Mutations in a minibinder against a bacterial DUF3261 protein

The target was a bacterial DUF3261 domain-containing protein.

Target sequence: MRAGVLCCWACLLLTACSLPREVTAPDMAGKDRDRPGRLLNIRIERWDTLRFSGLLGVRETASGLDYVLLDATGVKLLQAEVAGDGSFTLKQESGPLHKSGLAPFLSEALARIYLQEPVRLPCTGSWFYRLCREDQDGSSVKYGQAGPFTVWRITGKDPEGDAAVIYHQPWLGVKVKLEGLESGK

Starting minibinder sequence: MIEEEAAKFFGKLAGKYDLKEFEKFLEEMAKSDDEQIREFYKALLKRLKKLKKKDKDSEKEIRELFGLALEALYNDRGALYYFRFINNF

All structures and effects on binding described here were computational predictions, and none was measured.

The first mutant combined Lys60Glu/Tyr74Lys/Asn75Asp, in and just after binder helix 4, and its binding was predicted to worsen. Lys60 had packed on target Trp47 and Asn75 had hydrogen-bonded to target Glu108, but neither acidic replacement held a steady contact. Tyr74 had rested against target Arg112, Gly144, Gln145, Val151 and Trp152. Lysine instead met Tyr129 and formed a salt bridge with Glu108, while bringing its positive charge close to Arg112. The binder shifted, and no single mutation could be blamed. The starting sequence remained the working design.

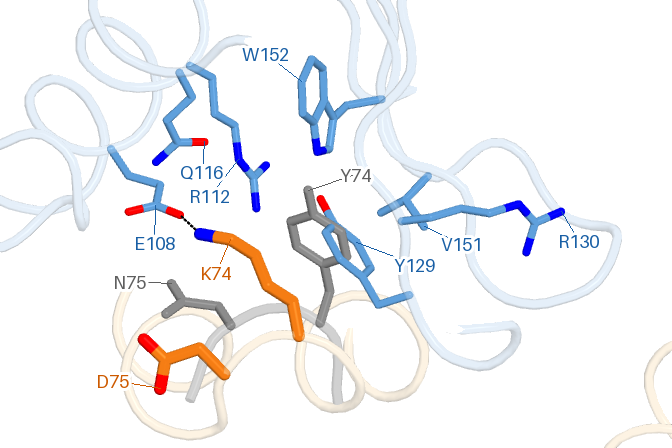
Tyr74Lys/Asn75Asp near target Glu108, Arg112, Tyr129 and Val151, with old side chains in gray, new ones in orange and target residues in blue. Here and below, any dashes link polar atoms that lie close in one sampled model; a bond that most other predictions lack is treated as absent in the text.

The Phe66Tyr variant, also in helix 4, was predicted to bind the target more weakly and was dropped. Phenylalanine had packed on target Phe149 and Trp171, whereas tyrosine kept only Trp171 and the binder moved. The added hydroxyl was probably hard to accommodate between these aromatic side chains.

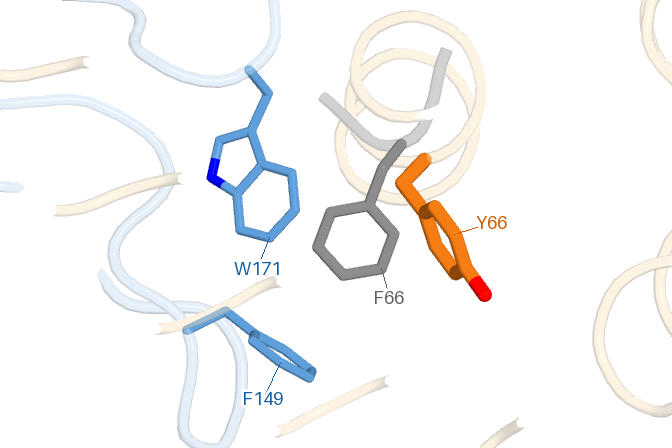
Phe66Tyr with target Phe149 and Trp171.

For Gly15Ser, in the loop after binder helix 1, predicted binding was weakened relative to the working design. Glycine had grazed target Pro148 and Phe149, and serine made no lasting contact. A backbone hydrogen bond between binder Phe85 and target Ser100 also disappeared. The local contacts explained little, although the loop may have needed a backbone shape that glycine adopts more easily.

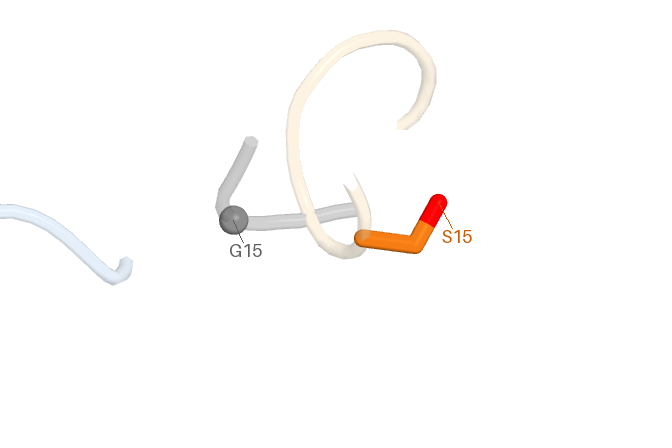
Gly15Ser, with the old binder laid onto the new pose and no target residue close enough to draw.

Binding with Lys16Arg, in the same loop, was predicted to hold. Both basic side chains only brushed target Phe149, consistent with a peripheral position. Lysine was retained.

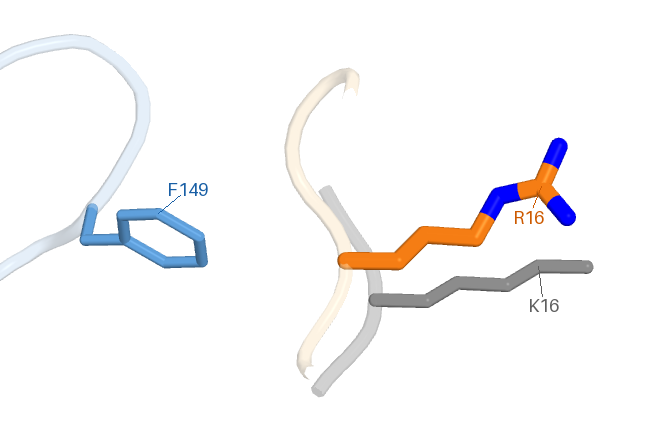
Lys16Arg beside target Phe149.

The Phe85Leu variant, in binder helix 5, was expected to bind far more weakly and was discarded. Phenylalanine had packed against target Gly101, Leu102, Phe105 and Val174, while its backbone bonded to Ser100. With leucine, the binder could not be placed reliably on the target. This suggested that hydrophobicity alone was insufficient and that the site needed the size and flat shape of the ring.

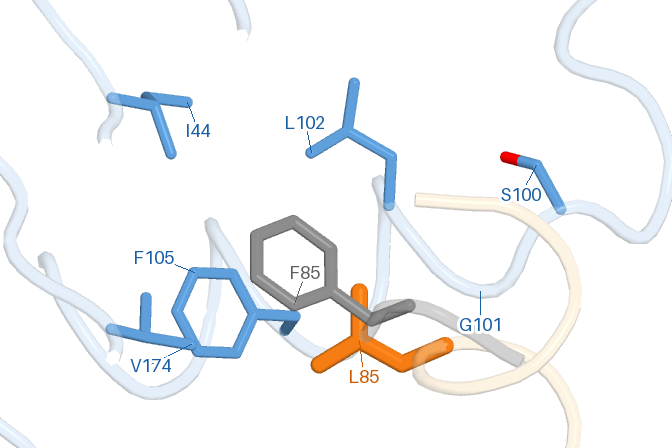
Phe85Leu with target Ser100, Gly101, Leu102, Phe105 and Val174.

For Leu73Gln, in helix 4, predicted binding was essentially unchanged. Leucine had lain at the fringe of target Tyr129, and glutamine lightly touched Phe128, Tyr129 and Ala146. Binder Phe10 lost its packing on target Ala146, Gly147 and Pro148 without evident cost. The position appeared to tolerate a polar residue, but the mutation was not adopted.

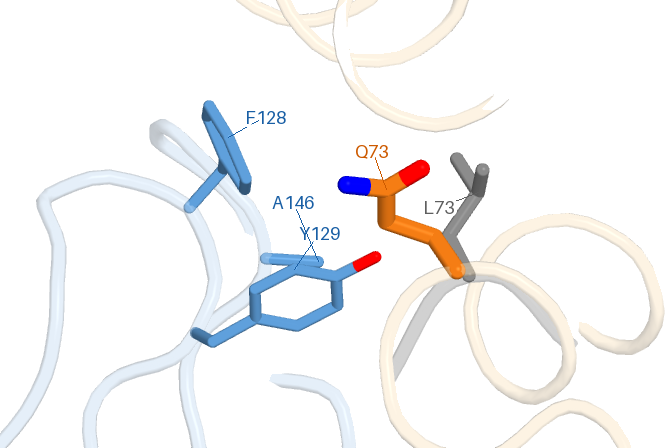
Leu73Gln near target Phe128, Tyr129 and Ala146.

Binding with Leu70Thr, one helical turn earlier, was computed to worsen. Leucine had packed on target Phe149 and Trp171, while threonine made only glancing contact with Ala146 and Val151. The shorter, more polar side chain apparently could not cover the aromatic surface, and leucine stayed.

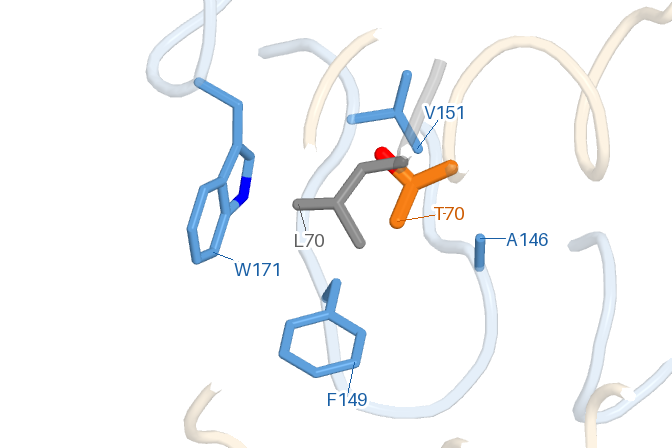
Leu70Thr with target Ala146, Phe149, Val151 and Trp171.

All told, the Asn88Phe variant, at the end of helix 5, was predicted to bind more strongly. Both side chains packed on target Ser100, so no new partner accounted for the gain. The larger nonpolar ring may have covered this target loop more fully than the amide had. This mutant became the working design.

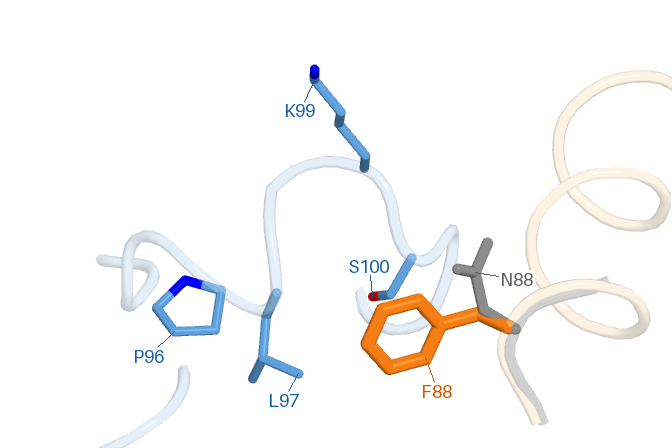
Asn88Phe near target Pro96, Leu97, Lys99 and Ser100.

Phe10Tyr, in helix 1, left predicted binding about level with the new working design. Tyrosine preserved the packing on target Ala146, Gly147, Pro148 and Phe149 and exchanged Trp127 for Phe128. Unlike position 66, this site seemed to have room for a hydroxyl, though it brought no advantage and was not kept.

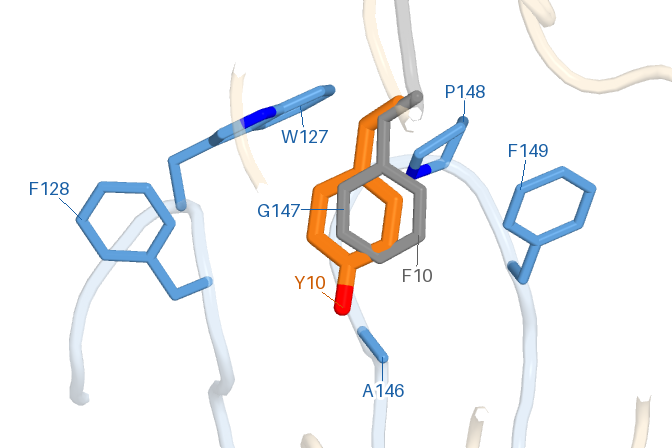
Phe10Tyr with target Trp127, Phe128 and the stretch from Ala146 to Phe149.

Binding with Glu3Leu, near the start of helix 1, was also predicted to hold. Glutamate had scarcely reached target Phe128, whereas leucine packed against it. Extra hydrophobic contact at this edge apparently added little, and glutamate was retained.

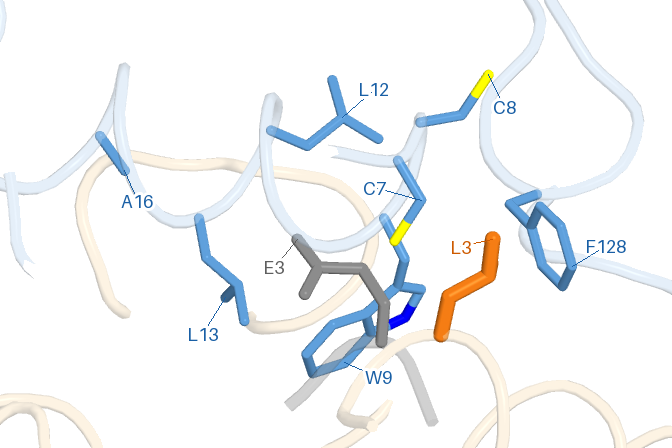
Glu3Leu with target Phe128 and residues near the target's N-terminus, including Trp9 and Leu12.

The Phe85His variant was predicted to bind more weakly and was set aside. Histidine stayed against target Gly101 but lost Leu102, Phe105, Val174 and the backbone bond to Ser100. Binder Phe89 also replaced Ile86 in packing on target Arg46. Together with the leucine result, this implied that the site preferred a side chain that was large, aromatic and nonpolar.

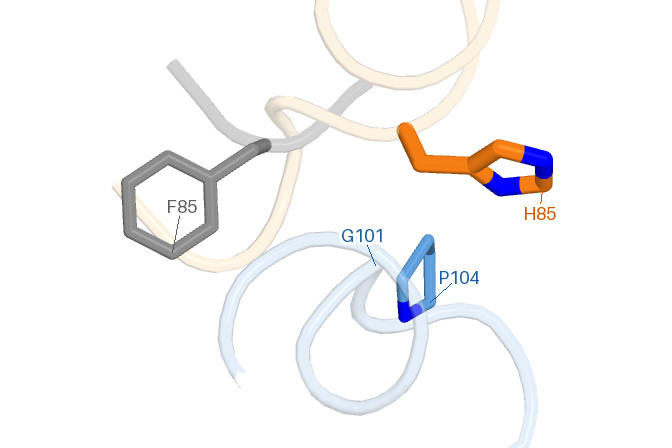
Phe85His near target Gly101 and Pro104, with the old binder laid onto the new pose.

For Phe10Gln/Leu70Ala/Ile86Tyr, spanning helices 1, 4 and 5, predicted binding fell sharply, and no dependable pose emerged. Phe10 and Leu70 had both packed on target Phe149, while Ile86 had lain against target Arg46 and Leu172. The mutant removed nonpolar bulk from the first patch and added a larger side chain at the second. Leu70Ala plausibly contributed, given the threonine result, but the effects could not be separated. None of the mutations was kept.

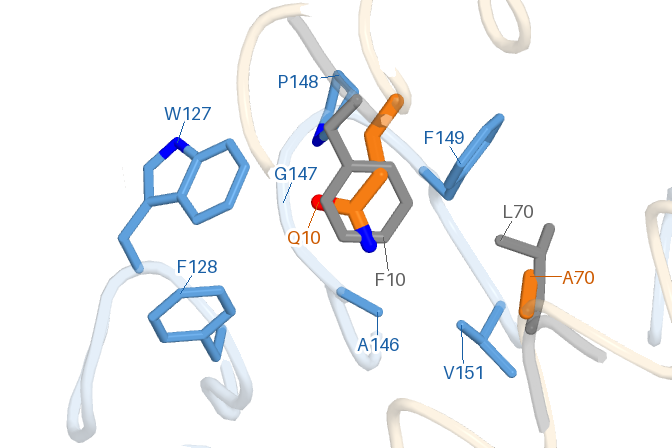
Phe10Gln/Leu70Ala with target Trp127, Phe128, Ala146 to Phe149 and Val151.

Binding with Phe66Met/Tyr74Thr/Asn75His was predicted to worsen. Methionine kept target Trp171 but lost Phe149, as tyrosine had at this position. Threonine hydrogen-bonded to target Arg112 and packed on Tyr129 and Val151, giving up the wider contact of Tyr74. Histidine lacked the hydrogen bond from Asn75 to target Glu108. The pose shifted, and binder Tyr17 left target Trp171. Any of these losses could have mattered, and the working design stood.

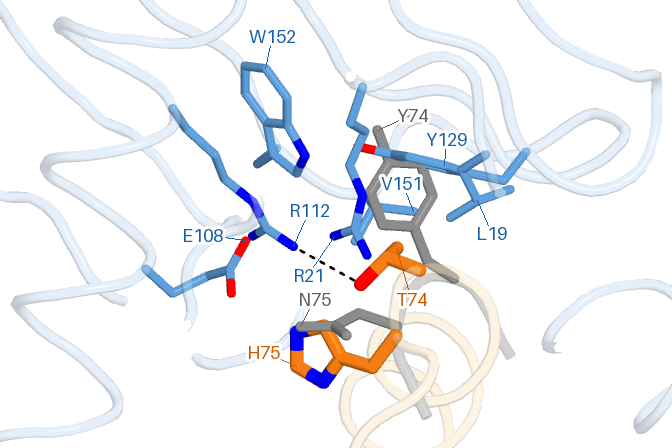
Tyr74Thr/Asn75His with target Glu108, Arg112, Tyr129, Val151 and Trp152.

The Leu13Met/Lys60Arg/Glu64Val variant, in helices 1 and 4, was predicted to bind more strongly. Methionine maintained packing on target Phe149, and arginine on target Trp47. Valine kept the contact with target Leu172 but gave up the salt bridge to Arg46 and the hydrogen bond and packing with Trp47. Those interactions of Glu64 were thus dispensable in this combination, perhaps because exposed polar pairs compete with water. The contacts did not reveal which mutation helped, and all three entered the working design.

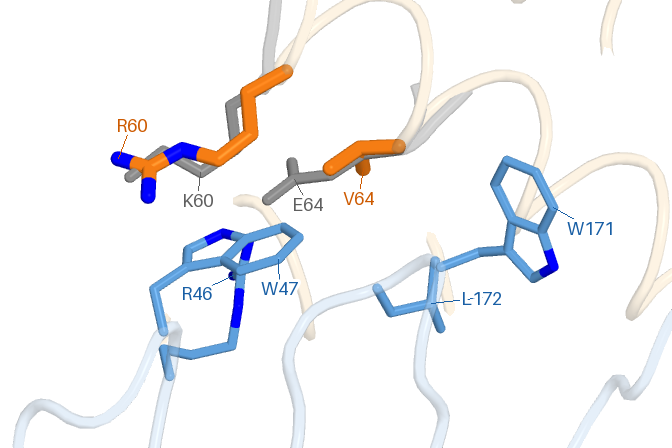
Lys60Arg/Glu64Val with target Arg46, Trp47, Trp171 and Leu172.

For Ala6Ser/Leu68Ala/Phe89Gln, predicted binding was greatly weakened, and the mutant was rejected. Position 6, in helix 1, was marginal to target Phe128 before and after. Alanine at 68, in helix 4, hardly reached target Leu172, on which leucine had packed. At the binder's C-terminus, glutamine lost the packing of Phe89 on target Leu102 and its backbone hydrogen bond to Arg51. The binder also moved. The two lost hydrophobic contacts were the likelier causes, although neither was tested alone.

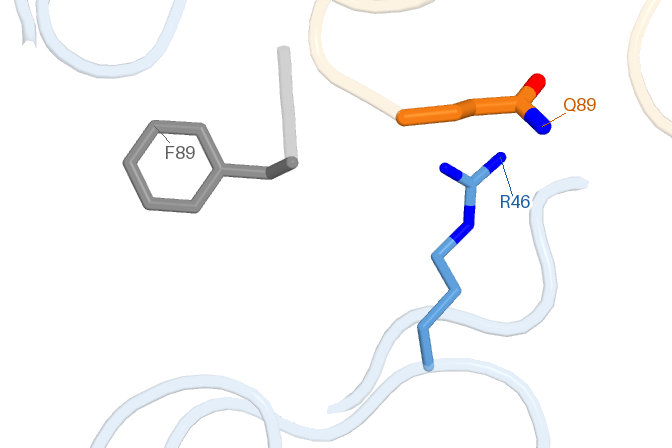
Phe89Gln near target Arg46, with the old binder laid onto the new pose.

Binding with Phe10Ile/Tyr17Val/Phe88Gln was expected to worsen. Isoleucine reached only target Phe149, whereas Phe10 had also covered Phe128 and Ala146 to Pro148. Valine, in the loop after helix 1, still packed on target Trp171, and glutamine on target Ser100. Reduced coverage at position 10 and the return to an amide at 88 were both plausible causes. All three aromatic residues were retained.

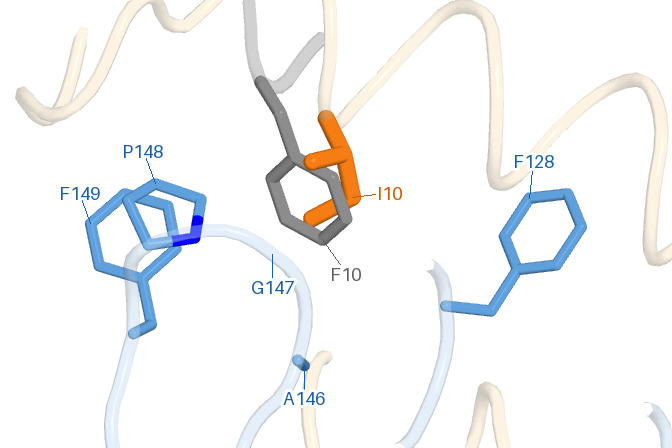
Phe10Ile with target Phe128, Ala146, Gly147, Pro148 and Phe149.

The Tyr74Met variant was predicted to bind about as well as the working design and was not adopted. Methionine kept target Tyr129, Gly144 and Val151 but lost Arg112, Gln145 and Trp152, while binder Leu70 gained contact with Val151. A long nonpolar side chain therefore seemed sufficient, which cautioned against attributing the earlier declines with lysine and threonine simply to loss of the ring.

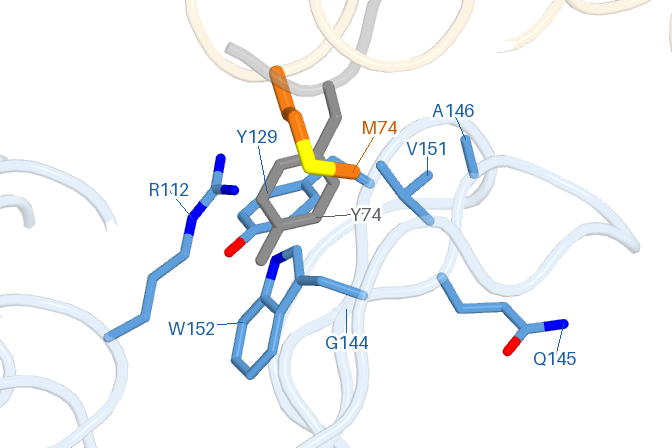
Tyr74Met with target Arg112, Tyr129, Gly144, Gln145, Val151 and Trp152.

For Tyr82Gln, in helix 5, predicted binding improved relative to the working design. Tyrosine had packed on target Phe105. Glutamine kept that contact, added Leu172 and hydrogen-bonded to target Gln169, which lost its bond to binder Glu71. Binder Tyr81 also gained packing on target Glu108. A slimmer side chain with a polar tip probably suited this boundary between nonpolar and polar surface, and the mutation was kept.

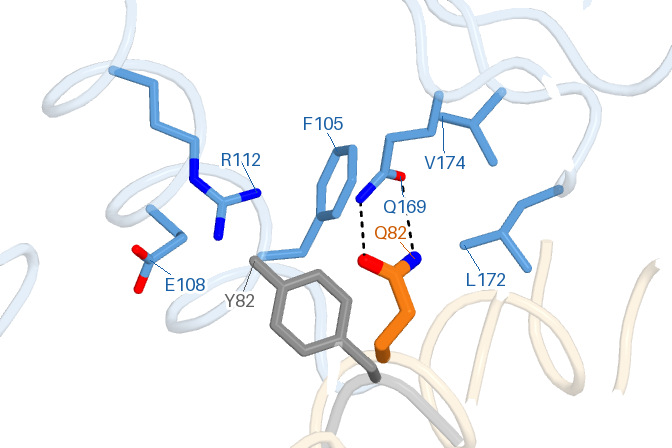
Tyr82Gln with target Phe105, Glu108, Gln169 and Leu172.

This mutant, carrying Leu13Met/Lys60Arg/Glu64Val/Tyr82Gln/Asn88Phe, was the best design overall. Its interface was modelled with confidence, and its predicted binding was far better than that of the starting sequence.

Final minibinder sequence: MIEEEAAKFFGKMAGKYDLKEFEKFLEEMAKSDDEQIREFYKALLKRLKKLKKKDKDSEREIRVLFGLALEALYNDRGALYQFRFINFF

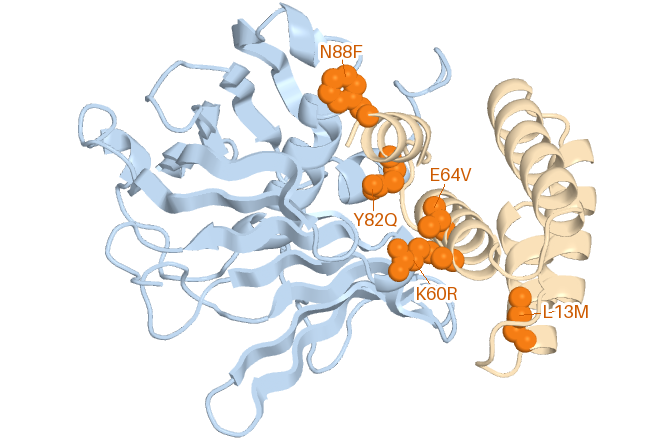
The final complex, with the target in pale blue, the binder in pale orange and side chains differing from the start as orange spheres.

Overall, the predictions favored nonpolar coverage of two target patches. The patch formed by target Leu102, Phe105 and Val174 called for phenylalanine at binder position 85, with phenylalanine at 88 against nearby Ser100. The patch around target Phe149 and Trp171 was best served by binder Phe66 and Leu70, a loop retaining Gly15, and either phenylalanine or tyrosine at 10. Binder position 74 accepted tyrosine or methionine, and position 82 favored glutamine within reach of target Gln169.

Evidence from combined mutations more tentatively supported keeping binder Leu68, Ile86 and Phe89, the hydrogen bond from binder Asn75 to target Glu108, and the Met13/Arg60/Val64 set. Salt bridges from binder Glu71 to target Arg112 and from binder Arg77 to target Glu108 were present in both the starting and final designs but were never tested directly. The predictions argued against smaller or more polar side chains at 70 and 85 and against a hydroxyl at 66, and the substitutions tried at peripheral positions 3, 16 and 73 offered no benefit.